The binder covers a largely nonpolar surface of the peptidase C39-like domain-containing protein from Aeromonas, where strands and their connecting loops present aromatic rings, prolines and aliphatic side chains. The binder is a nanobody, and both chains are numbered sequentially as shown, without an antibody numbering scheme.

The target sequence, possibly one domain of the protein: MNIELIDGLGLDADGCLTNANGGAVHLRQGDLDGACGPYCVVMALLALNVLDSSSLPAMNRLDYRTRIGRLFREIERLHDPMVTQGTTIEQLEAMFAVYPNLATRTYADSPSAVLSQLSQALAGQHPVIVDVTSRKNDGLNHWTLAIGQSCQFIYLLDPAYELPVASCWNAVLSRRPQSNRYGYRYINPWINHDVEVNVMLEIFPR

The starting nanobody: DVQLVESGGGLVQPGGSLRLSCAASESISDVPFLAWYRQGPGEQRELVAVIFDGGYINYADSVKGRFTISRDNAKNMVYLLMSNLRPEDTAVYYCNRNRDEPWGQGTQVTVSS

At the start, target P189 lies among binder F33, Y37, L47, F52 and R99, and Y37 hydrogen bonds to its backbone. CDR1 also reaches target F153, W169 and V172, CDR2 meets P164 and A166, and CDR3 runs along I187 to N192. All structures and effects on binding described here come from computation, and none has been measured. Each step mutates the reference, meaning the best design so far.

The first step combines D53N and R99K. Binder D53, in CDR2, only grazes target M1, I3 and W169, whereas R99, in CDR3, lies along P189 to N192 and hydrogen bonds to the W190 backbone. Predicted binding is much weaker. No reliable pose emerges, so contacts cannot explain why two conservative mutations cost so much.

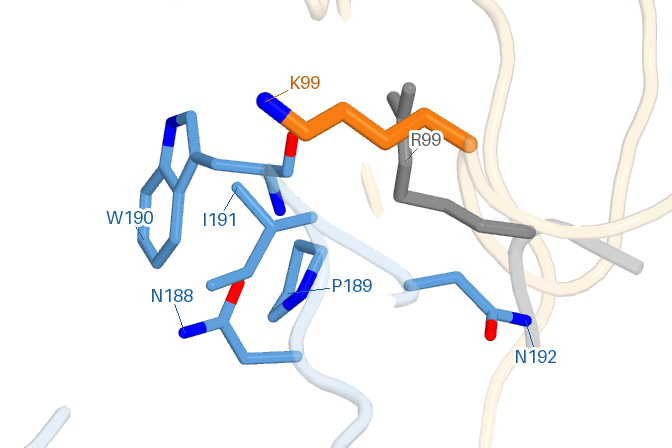
R99K is laid onto the earlier pose beside target P189, W190 and N192, with the old side chain gray, the new one orange and target residues blue. Throughout, dashed lines are the polar contacts of just the one model drawn; the discussion ignores those that don't recur across predictions.

The next step pairs V50I with N98R. Binder V50 sits at the edge of target P189, and N98 rests on I187 while its backbone hydrogen bonds to N192. The result is a large predicted loss, with no dependable model of the complex. Both replacements are bigger, so crowding is one possibility.

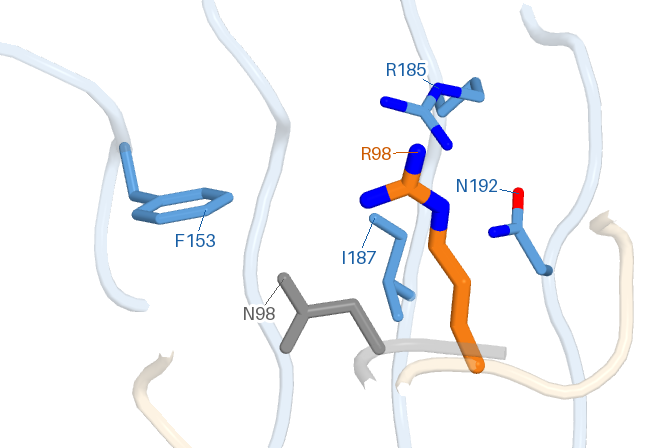
N98R is overlaid on the earlier pose among target F153, R185, I187 and N192.

D53K and N98D reverse the binder's charge near target M1 and put an acid in place of the amide on I187. Together they are predicted to impair binding severely. The pose is uncertain, although a carboxylate would plausibly be costly to bury against isoleucine.

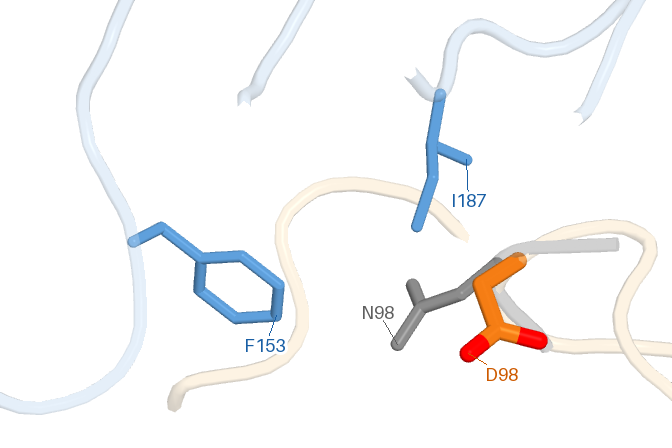
N98D is shown with target F153 and I187.

P32M, D53I and R99D alter all three CDRs. Binder P32 sits against target F153, W169 and V172, D53 is marginal, and R99 covers the turn at W190. Predicted binding is again far weaker, and the nanobody cannot be placed with confidence. Losing either the rigid proline or the long arginine could contribute.

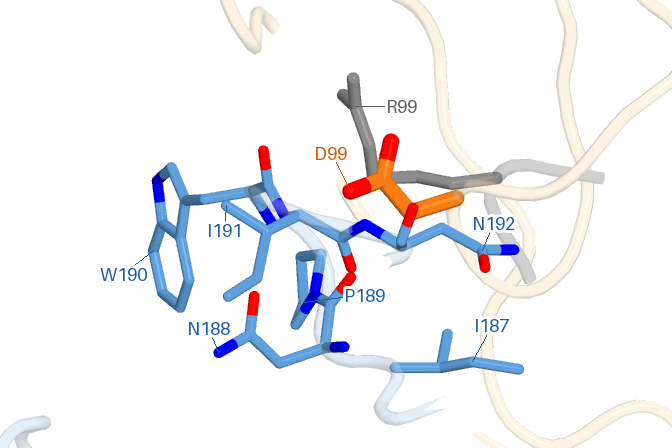
R99D is superimposed on the earlier pose alongside target I187 to N192.

Within CDR2, F52Y adds a hydroxyl to the ring that contacts target P164, W169 and P189, while Y56E replaces the ring lying on A166. A large predicted loss follows. No trustworthy pose is available, but glutamate may be a poor partner for this nonpolar loop.

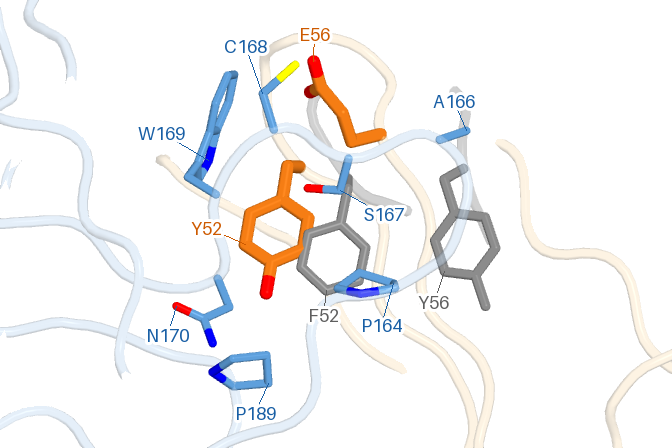
Y56E and F52Y appear with target P164, A166, W169 and P189.

D30R and V50Y enlarge two lightly engaged binder residues, D30 near target M1, Q152 and F153, and V50 near P189. The pair is predicted to impair binding greatly and leaves the pose unresolved. Tyrosine may not fit among the side chains already surrounding P189, though the charge reversal could also matter.

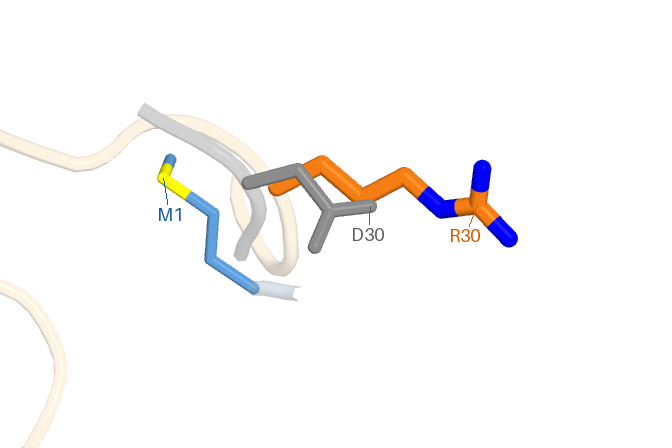
D30R is laid onto the earlier pose next to target M1.

D30T and V31L are confined to CDR1, where D30 brushes the target and V31 makes no persistent contact. Predicted binding is much weaker, with no reliable pose, and the sparse original contacts do not explain why. The starting design remains the reference.

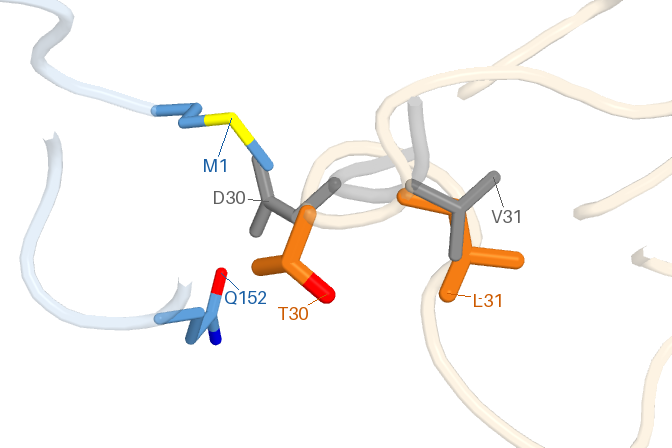
D30T and V31L are drawn with target M1 and Q152.

F52Y is now paired with R99M. Binder F52 contacts target P164, W169 and P189, and R99 both packs along P189 to N192 and bonds to the W190 backbone. This combination is predicted to improve binding, and both mutations enter the reference. Y52 keeps the partners of phenylalanine. M99 still lies on W190, I191 and N192 and retains the backbone hydrogen bond to N192, but the W190 bond and P189 contact disappear, as does the packing of binder N98 on I187. Methionine may supply the useful length of arginine without a charge to desolvate, although its share cannot be separated from that of tyrosine.

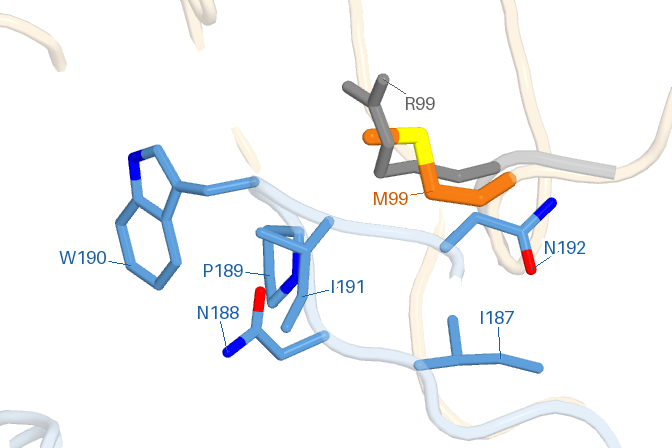
R99M is shown against target I187 to N192.

On this reference, D30F and V31L add nonpolar bulk where binder D30 skims target M1 and F153 and V31 skims M1. The predicted loss is large, and the pose is undetermined. Both steps that remove D30 while introducing V31L fare alike, which might reflect an effect on the shape of CDR1.

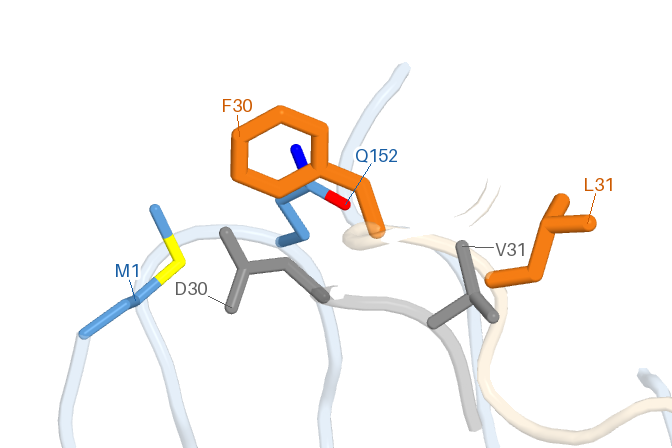
D30F and V31L appear beside target M1 and Q152.

V31Y and D100Y introduce two tyrosines. Binder V31 hardly reaches target M1, while D100 in CDR3 forms a salt bridge with R185. Predicted binding is far weaker, and no convincing complex results. Tyrosine cannot preserve the salt bridge, but the added bulk in CDR1 is an equally possible cause.

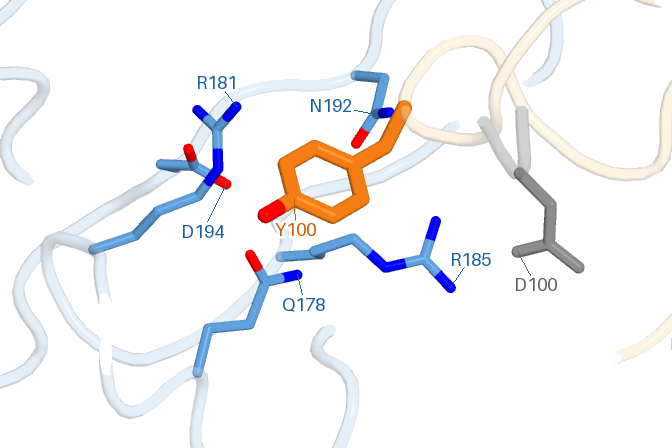
D100Y is overlaid on the earlier pose near target R181, R185, N192 and D194.

I57T and N58Q change adjacent CDR2 residues, neither in regular contact with the target. They bring a predicted gain and are carried forward. Q58 now reaches target W190, while binder Y52 loses its contact with P164. The extra methylene of glutamine probably provides the reach, though T57 may contribute indirectly.

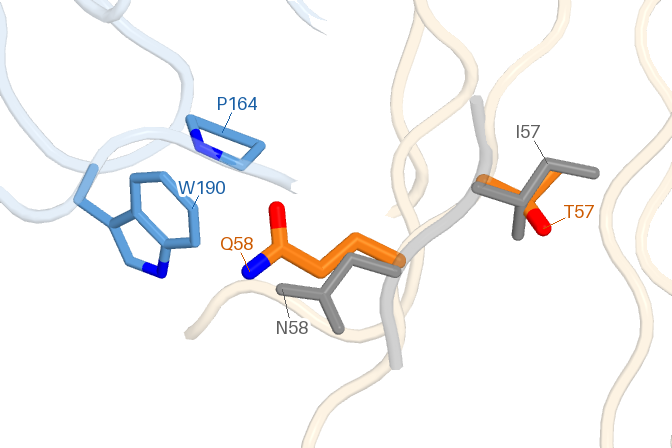
N58Q and I57T are shown with target P164 and W190.

Y52S, D53N and N98G follow. In the current reference, binder Y52 lies on target W169 and P189, D53 on M1, and N98 on F153, with a backbone hydrogen bond to R185. The three mutations are predicted to impair binding sharply. With no reliable pose, the loss of the aromatic ring and the flexibility of glycine are only candidate explanations.

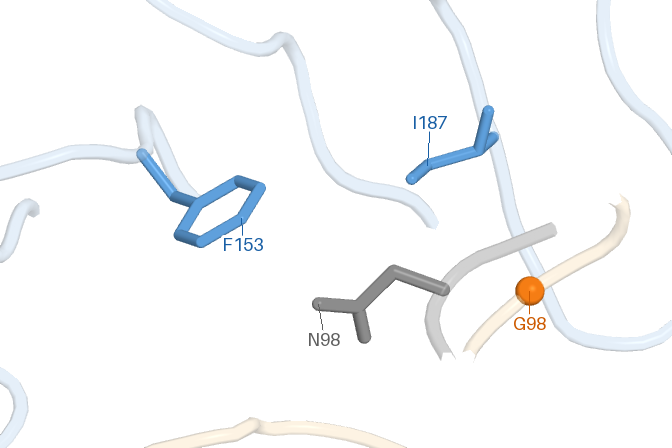
N98G is superimposed on the earlier pose with target F153 and I187.

D53L and D100Y remove two binder acids, the first resting on target M1 and the second paired with R185. Predicted binding is much weaker. L53 contacts I3 and W169, but Y100 merely grazes N192. Binder F33 gains I187, while P32 loses Y155, L47 loses P189, and N98 loses its backbone bond to R185. The broken links to R185 and the lost packing plausibly outweigh the new contacts.

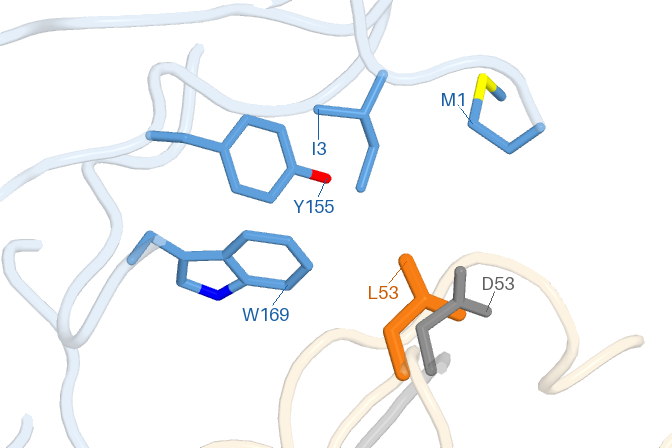
D53L is drawn among target M1, I3, Y155 and W169.

P32A with D100Y changes the proline that touches target F153, Y155, W169 and V172, along with the same salt-bridging aspartate. This too gives a large predicted loss. A32 keeps those partners except Y155, and Y100 lies on I187 and hydrogen bonds to S174. Binder F33 and Y52 gain I187 and P164, respectively, but N98 and M99 lose their backbone bonds to R185. Every step containing D100Y fares badly, suggesting that the ring disturbs CDR3, although it is never tested alone.

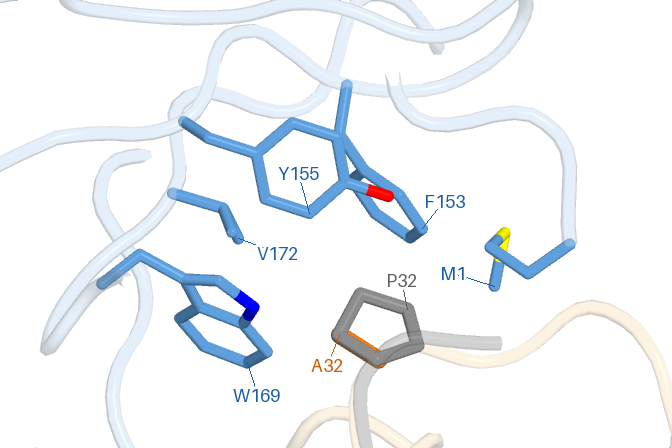
P32A is shown with target F153, Y155, W169 and V172.

P32A and D53L are next combined with Y56A. Binder P32 occupies the aromatic patch around target F153, D53 touches M1, and Y56 covers V165 and A166. Predicted binding is stronger, and all three join the reference. A32 contacts F153 and V172, L53 spans M1, F153 and W169, and A56 meets A166 and S167. Binder Y52 gains P164 and S167, and F33 gains I187, whereas Q58 leaves W190 and the backbone bonds from N98 and M99 to R185 are lost. The smaller residues may let leucine and Y52 settle closer to the target. Since P32A and D53L are tolerated here, their earlier partner D100Y becomes the likelier cause of those losses, and the R185 backbone bonds appear dispensable.

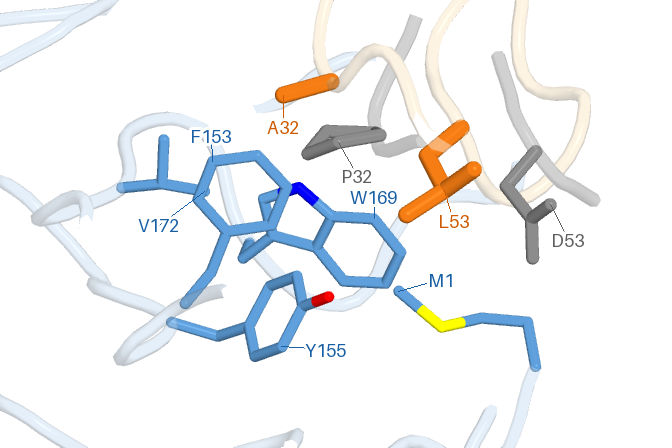
P32A and D53L appear with target M1, F153, W169 and V172.

L53E and D100S replace the leucine lying on target M1, F153 and W169 and an aspartate that now only brushes N192. Predicted binding is essentially unchanged, so the reference stands. E53 contacts I3 and W169 and hydrogen bonds to Y155, while S100 stays marginal. Binder Q58 regains W190, and M99 gives up a contact with P189. The new hydrogen bond may compensate for the leucine's packing.

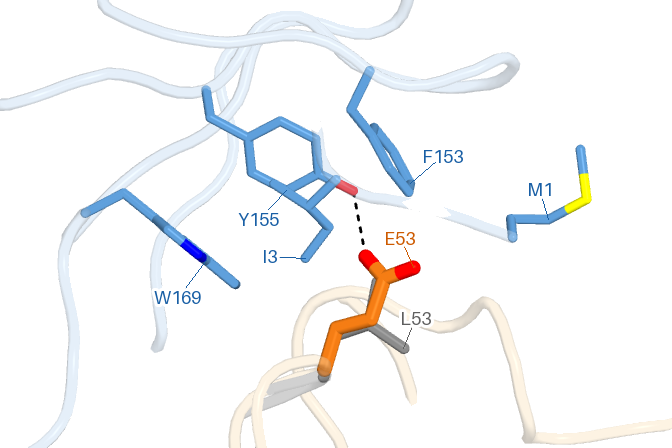
L53E is shown among target M1, I3, F153, Y155 and W169.

The best design carries P32A, F52Y, D53L, Y56A, I57T, N58Q and R99M. Its predicted binding is much stronger than that of the start, and its interface is modelled with confidence.

Its sequence is: DVQLVESGGGLVQPGGSLRLSCAASESISDVAFLAWYRQGPGEQRELVAVIYLGGATQYADSVKGRFTISRDNAKNMVYLLMSNLRPEDTAVYYCNRNMDEPWGQGTQVTVSS

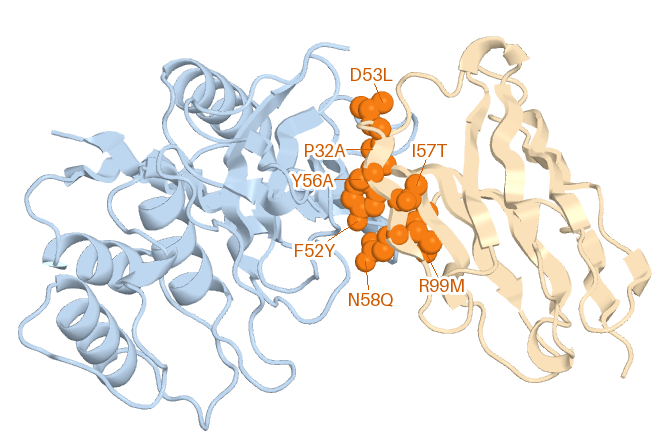
The whole final complex shows the target in pale blue and the binder in pale orange, with side chains that differ from the start as orange spheres.

Against this target, the predictions favor a mostly uncharged surface enclosing P189 and W190. Binder F33, L47, V50 and an aromatic residue at 52 supply the packing, together with a long, neutral side chain at 99. Hydrogen bonds from Y37 to the P189 backbone and from the N98 backbone to N192 complete this core. The target patch at F153 and W169 accepts leucine at binder position 53, or glutamate reaching Y155 in a variant that also carries D100S, when positions 32 and 56 are small. Glutamine at 58, introduced with threonine at 57, extends the interface toward target P164 or W190.

The predictions disfavor combinations that put tyrosine at binder position 100, enlarge V31 or V50, replace D30 or N98, remove the ring at 52, or place an acid at 56 or 99. Lysine at 99 also fares poorly alongside D53N. Because every step changes several residues, these preferences apply most securely to the combinations tested.